Side chains at the interface of a nanobody and a DUF86 protein

The target was a DUF86 domain-containing protein from Brevundimonas: MSDEADANLIAEILDAAGRVKSYIATEGREGFMRQTQVYDAVCMNLLRTGECARFLSDGIKTRLPDIPWLDIVNLRNRVAHSYETLKPDVLWLIASISLPELDQALRSLDDV

The starting binder was a 123-residue nanobody: EVQLVESGGGLVQAGGSLRLFCAASGFSISPFAMAWLRQAPGKRREWVATISSDGTIVYADSVKDRFTISRDNAKNTVSLQMNSLKPEDTAIYFCARFHAFLGILDVGALTYWGQGTQVTVSS

Co-folded model of the target and the binder:
């Protein structure tokens, strides 16, 4: 993948993370757990994140070795193929803790 | 070598308090979310609390308002203050580096955790 492709993928992940942050800030954990629309919107943006992570180059991934890239890609597959088996409490932790940490890690890369 | 060492467990009567400590070595906790988990006899390991690198805290519903997680990045430690303890809190408690994006829909896949410290709450 080219450097421009990586930059575009990173921008997509940051956009998805920003949307999730907005949704859960507005609706809270209760809205996430009770409102199908909020839950589905969060899951779609987690899917976007995982799809972008699948195509990120090893050059980016080796710069952020503490990010669990394989697990992020596998989350995409779980959302796409096993949606009914997703555990809302785990998705809440991903949305409220892990995704902001990925956002911060990607923003720490000063050349993309 | 990365290590997490839990301490502070023991036997306490219902309604009592304990404070658990987790000391990290071989890495700095500062950029990571840290978590406490527990495993009661005959049950799966369950998540208890997480504290992010910027101080955001999330608790399991069963411990909310009774337990307080905190971190001290300078000392490279994480603590769990447990108040109003109940017999159902009896478990081995583990400290873990919370995996930033665990496709862990199973708590048992969290990376780097310690040996655990036993907490026993008698009635």
């Amino acid at each position: 993948m080219s450097d421009e492709a990586d930059a575009n993928l990173i921008a997509e992940i940051l956009d998805a993370a920003g949307r999730v942050k907005s949704y859960i800030a507005t609706e809270g954990r209760e809205g996430f757990m009770r409102q199908t629309q909020v839950y589905d919107a969060v899951c779609m943006n987690l899917l976007r994140t995982g799809e972008c992570a699948r195509f990120l180059s090893d050059g980016i991934k080796t710069r952020l070795p503490d990010i669990p890239w394989l697990d992020i890609v596998n989350l995409r597959n779980r959302v796409a193929h096993s949606y009914e088996t997703l555990k809302p409490d785990v998705l809440w932790l991903i949305a409220s803790i892990s995704l902001p940490e990925l956002d911060q890690a990607l923003r720490s890369l000063d050349d993309v | 070598e990365v290590q997490l060492v839990e301490s502070g467990g023991g036997l306490v009567q219902a309604g009592g308090s304990l404070r658990l400590f987790c000391a990290a070595s071989g890495f700095s906790i500062s950029p990571f979310a840290m978590a406490w988990l527990r495993q009661a006899p005959g049950k799966r390991r369950e998540w208890v609390a997480t504290i992010s690198s910027d101080g955001t805290i999330v608790y399991a519903d069963s411990v909310k308002d009774r337990f307080t997680i905190s971190r001290d990045n300078a000392k490279n430690t994480v603590s769990l203050q447990m108040n109003s303890l109940k017999p159902e809190d009896t478990a081995i408690y583990f400290c873990a580096r919370f995996h930033a994006f665990l496709g862990i829909l199973d708590v048992g896949a969290l990376t780097y955790w310690g040996q655990g410290t036993q907490v026993t709450v008698s009635s």

The site was mostly helical, with nonpolar target residues such as I72, L75, L93, I94 and I97 alongside the acidic D66, D71 and E101. Numbering is sequential along each chain and follows no antibody scheme. Binding was never measured, and every structure and outcome here came from computational prediction. Each variant was made from the best nanobody so far, called the parent.

F101W, in CDR3, left predicted binding about unchanged. The phenylalanine had rested against target P68, I72, L75, I94 and S98. Tryptophan kept these and reached T49, D71, L99 and L102 on the target, while binder T56 lost target I97. The wider reach brought no clear benefit, so the parent stayed.

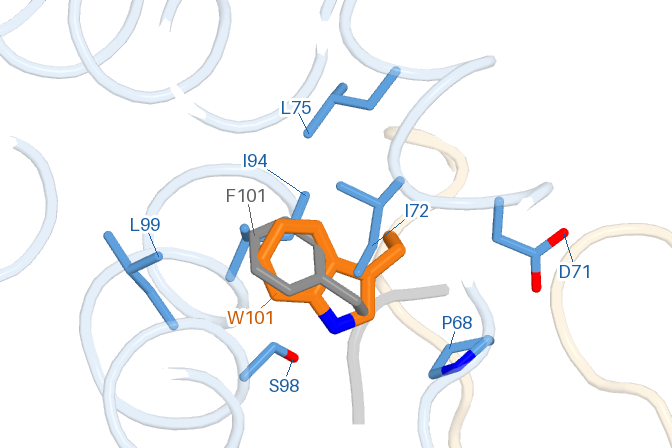
F101W, with the old side chain gray, the new one orange, and target residues including P68, I72 and I94 blue. In every panel, a dashed line is a polar contact in that particular model; the text follows the consensus of the predictions, so the two can differ.

S53V, in CDR2, weakened predicted binding. Serine had only grazed target E101 and Q104, and with valine the nanobody could not be placed reliably. Such faint contacts did not explain the loss.

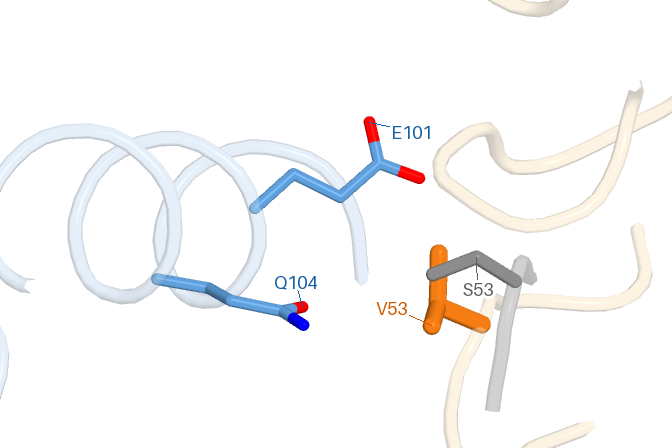
S53V beside target E101 and Q104.

Pairing F32Y in CDR1 with F101N reduced predicted binding. Binder F32 had leaned on target D66, and F101 had occupied the nonpolar patch around target I72 and I94. No dependable complex emerged. A small polar amide seemed a poor substitute for the ring at 101, although this pair could not separate the two effects.

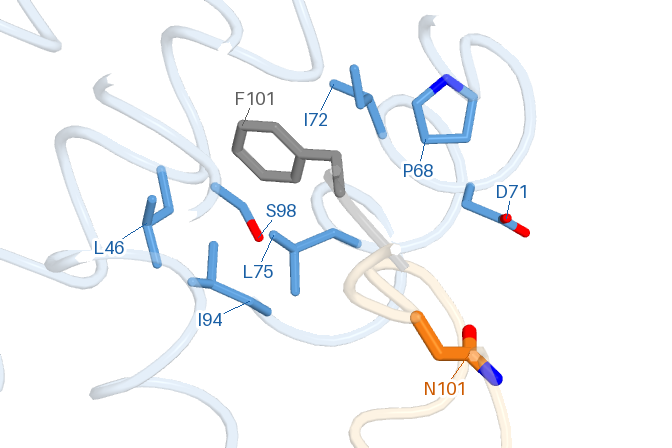
F101N, overlaid on the parent's pose, among target P68, I72, L75 and I94.

With F98S in CDR3, predicted binding was weaker. The ring had lain against target L93 and I97, and without it the binding geometry was uncertain. Serine was probably too small and polar to cover those aliphatic side chains.

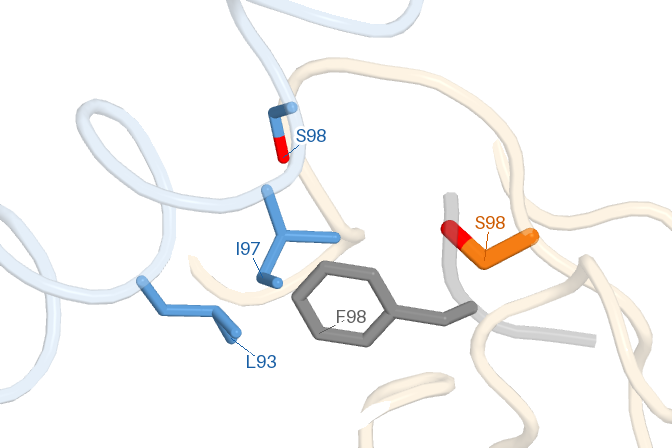
F98S near target L93, I97 and S98.

F98Y and L105W, both in CDR3, together lowered predicted binding. In the parent, F98 met target L93 and I97, and L105 met target V90. The variant had no trustworthy placement. Either a hydroxyl against a nonpolar surface or the bulk of tryptophan could have been responsible.

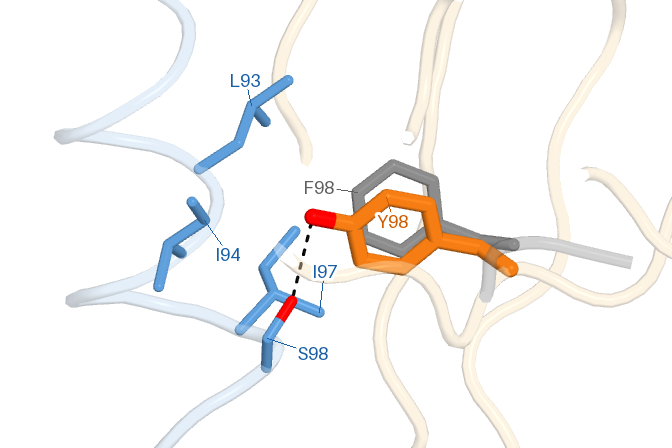
F98Y with target L93, I94, I97 and S98.

F32Y alone made little difference to predicted binding. Tyrosine still leaned on target D66 and added a hydrogen bond to it, while binder I104 picked up target I94. A new hydrogen bond may gain little when it replaces bonds to water. The substitution was not kept, but it pointed to F101N as the likely problem in the earlier pair.

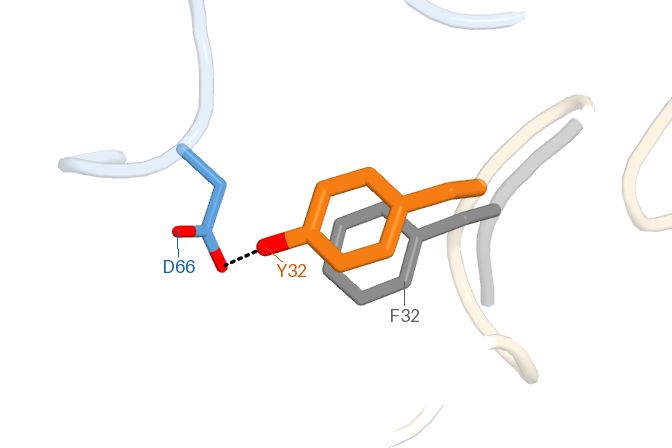
F32Y next to target D66.

Predicted binding fell with the CDR3 pair A100I and L102R. The backbone of binder A100 had hydrogen-bonded to target S98, while binder L102 had just brushed target D71. The new complex was too uncertain to interpret. A branched side chain at 100 might have crowded the backbone's approach, but neither substitution was tested alone.

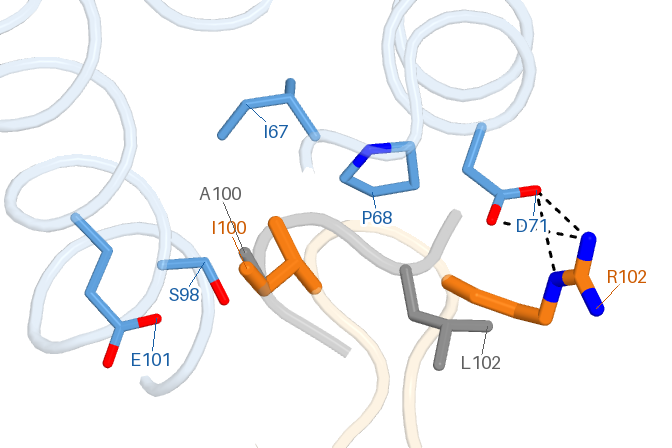
A100I and L102R with target P68, D71, S98 and E101.

S52G in CDR2, combined with F101W, made predicted binding far stronger, and this variant became the parent. Serine had pressed on target I97, which glycine scarcely reached. Tryptophan kept the phenylalanine's partners and added target D71, L99 and L102. Elsewhere, binder V58 gained target W92, binder A100 gained target L93, and the backbone of binder L102 hydrogen-bonded to target R78. Binder D61 lost its salt bridge to target R29, and binder F98 left target I97.

Because F101W alone had been neutral, glycine made the difference, at least with tryptophan present. Removing the serine side chain may have let the nanobody settle more favorably against the helix.

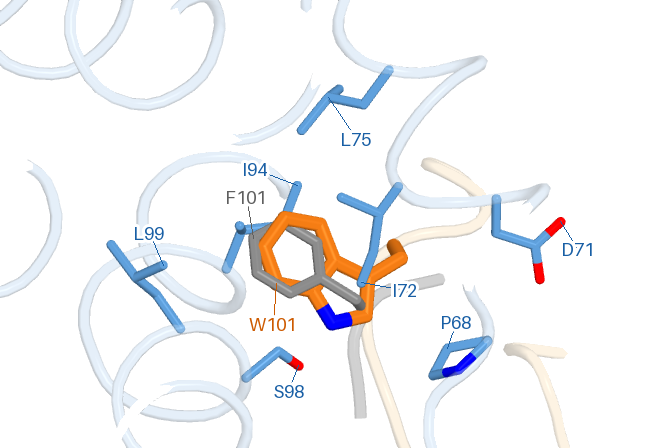
F101W among target P68, D71, I72, L75, I94 and L99.

R97W, in CDR3, sharply reduced predicted binding. In the new parent, arginine formed a salt bridge with target D66 and a hydrogen bond to its backbone. Tryptophan gave no credible docked arrangement, plausibly because a bulky neutral ring could not replace that charge pairing.

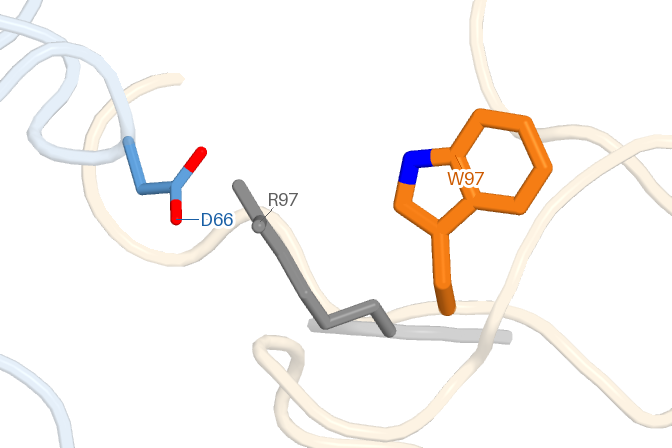
R97W beside target D66.

W101D left predicted binding much weaker. Of the tryptophan's broad set of partners, aspartate retained only target D71, bringing two negative charges together. The nanobody shifted, regaining the salt bridge to target R29 but losing, among other contacts, the backbone hydrogen bond from binder A100 to target S98. Repulsion and an uncovered nonpolar patch probably both contributed.

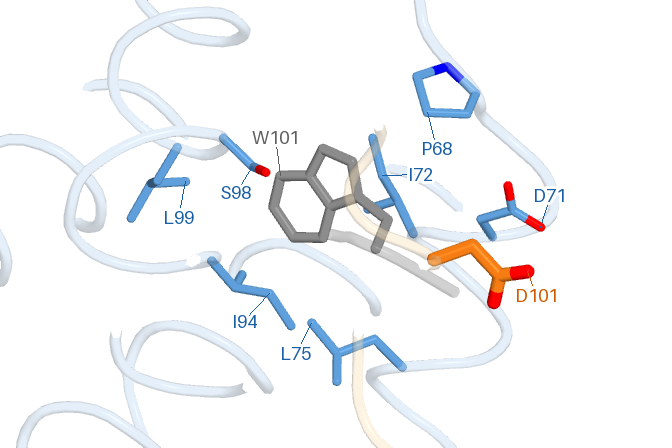
W101D with target D71, I72, L75 and I94.

Predicted binding also dropped steeply with W101Y. Tyrosine held most of the patch but fell short of target L99 and L102. Binder H99 traded its contact with target D71 for a hydrogen bond to the backbone of target D66, and the bond to target R78 disappeared. In this parent, the larger double ring apparently supplied a fit that a single ring could not.

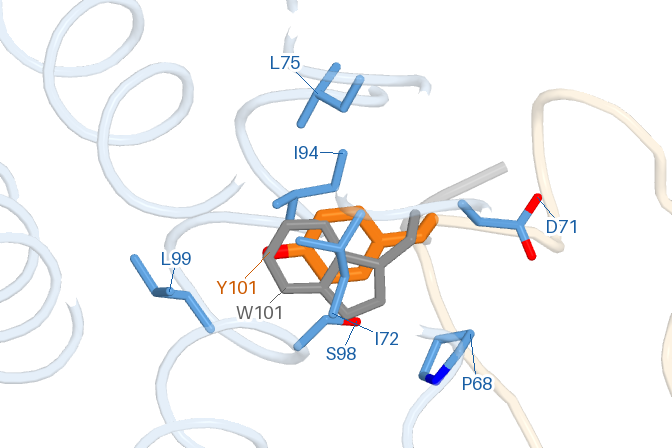
W101Y with target P68, I72, I94 and L99.

L102G improved predicted binding and was carried forward. Binder L102 had lain against target D71, with its backbone bonded to target R78, whereas glycine hardly touched either. The contacts did not explain the gain, though glycine's flexibility may have eased strain in the loop next to W101.

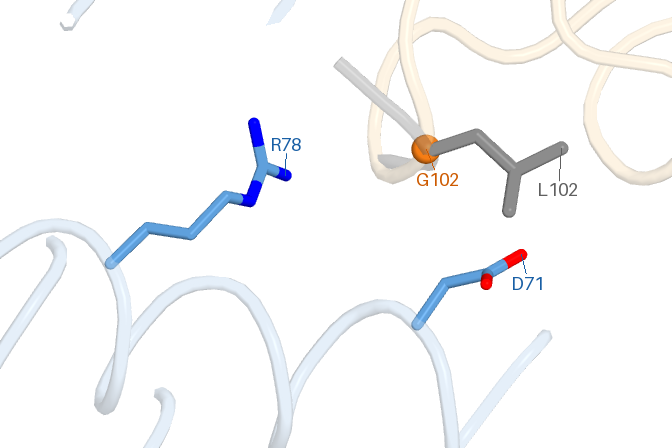
L102G near target D71 and R78.

A33Y, in CDR1, greatly weakened predicted binding. Alanine had made only glancing contact with target I97 and E101 in this parent, and the tyrosine variant could not be positioned with confidence. Light contact need not mean spare room, and the ring was probably too large here.

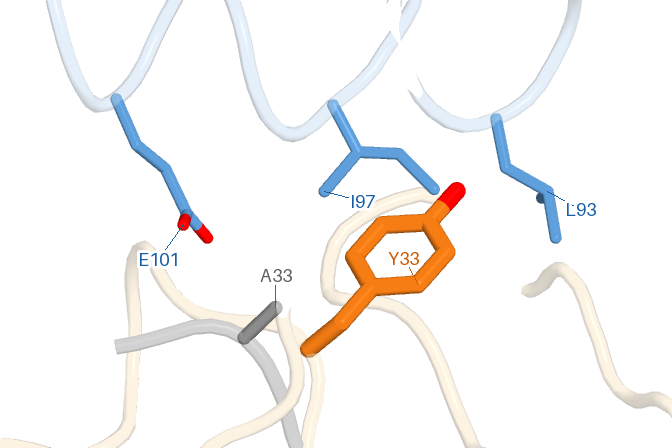
A33Y with target L93, I97 and E101.

S53V, made on the current parent, strengthened predicted binding and was retained. Where serine had skimmed target Q104, valine sat against both E101 and Q104, presumably using the carbon portions of those polar side chains. Binder F98 also recovered target I97. The same substitution had hurt the starting design, so its effect evidently depended on the intervening changes at binder positions 52, 101 and 102, singly or together.

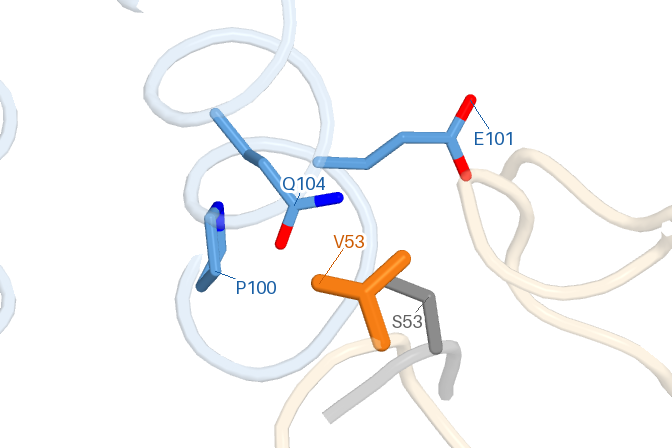
S53V beside target P100, E101 and Q104.

With G102N and I104D in CDR3, predicted binding was essentially unchanged, and the parent stood. Asparagine made fuller contact with target D71 and restored the backbone hydrogen bond to target R78. Aspartate gave up the isoleucine's hold on target V90 and L93, while binder L105 came onto V90. Gains and losses may have cancelled, or both may have been small.

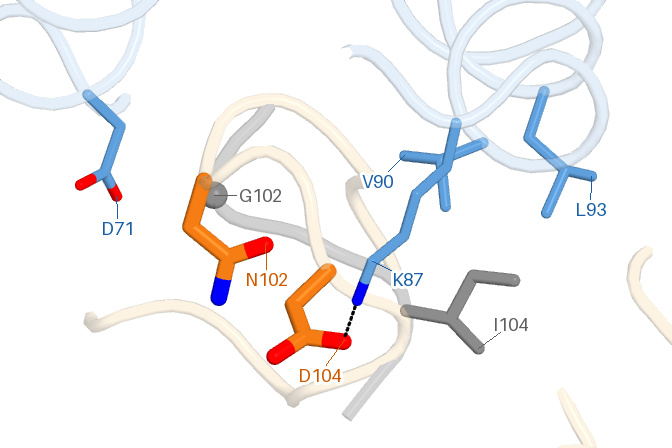
G102N and I104D with target D71, K87, V90 and L93.

G52S together with H99F in CDR3 produced far weaker predicted binding. Serine again pressed on target I97, phenylalanine met target P68 as histidine had, and binder R97 lost its salt bridge to target D66. The result fitted the earlier benefit of glycine at 52, but H99F could have contributed too.

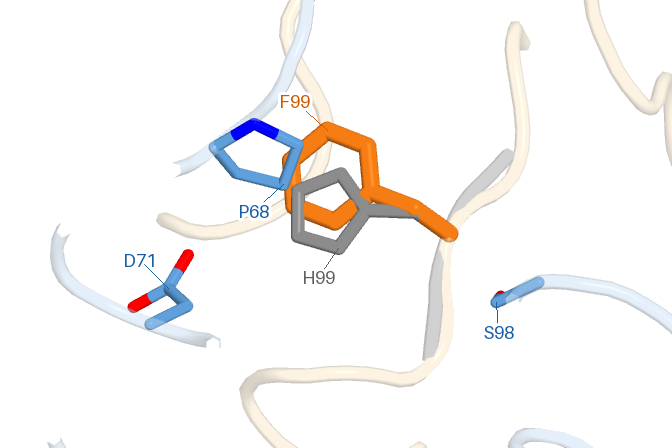
H99F near target P68, D71 and S98.

R97E caused a large reduction in predicted binding. The salt bridge to target D66 gave way to a negative charge close to both D66 and E101 on the target. Taken with R97W, this suggested that the position needed its positive charge, with glutamate adding repulsion to the loss.

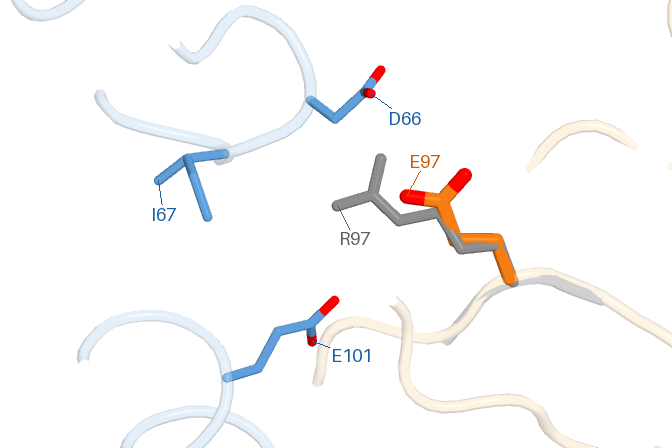
R97E with target D66, I67 and E101.

The best design carried S52G, S53V, F101W and L102G, and its predicted binding was far stronger than that of the start, with a confidently modelled interface: EVQLVESGGGLVQAGGSLRLFCAASGFSISPFAMAWLRQAPGKRREWVATIGVDGTIVYADSVKDRFTISRDNAKNTVSLQMNSLKPEDTAIYFCARFHAWGGILDVGALTYWGQGTQVTVSS

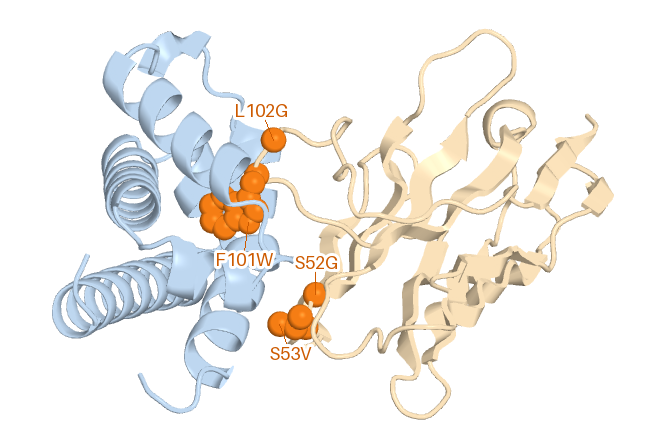
The whole final complex, with the target pale blue, the binder pale orange and side chains that differ from the start as orange spheres.

The predictions favored a binder that covered the target's nonpolar surface and answered its acidic edge. In CDR3, that meant tryptophan at 101 reaching across target I72, L75, I94 and L99, arginine at 97 paired with target D66, and phenylalanine at 98 against target I97. Small alanines at binder 33 and 100 made backbone hydrogen bonds to target E101 and S98, respectively. Binder W47, T50, T56, V58 and I104 completed the cover around target L93 and I97.

The predictions also favored glycine at binder 52 and 102 alongside W101, and valine at 53 only in the later background. They disfavored acidic residues at binder 97 or 101, a smaller replacement for W101, serine at 98, and bulky rings at 33 or 97.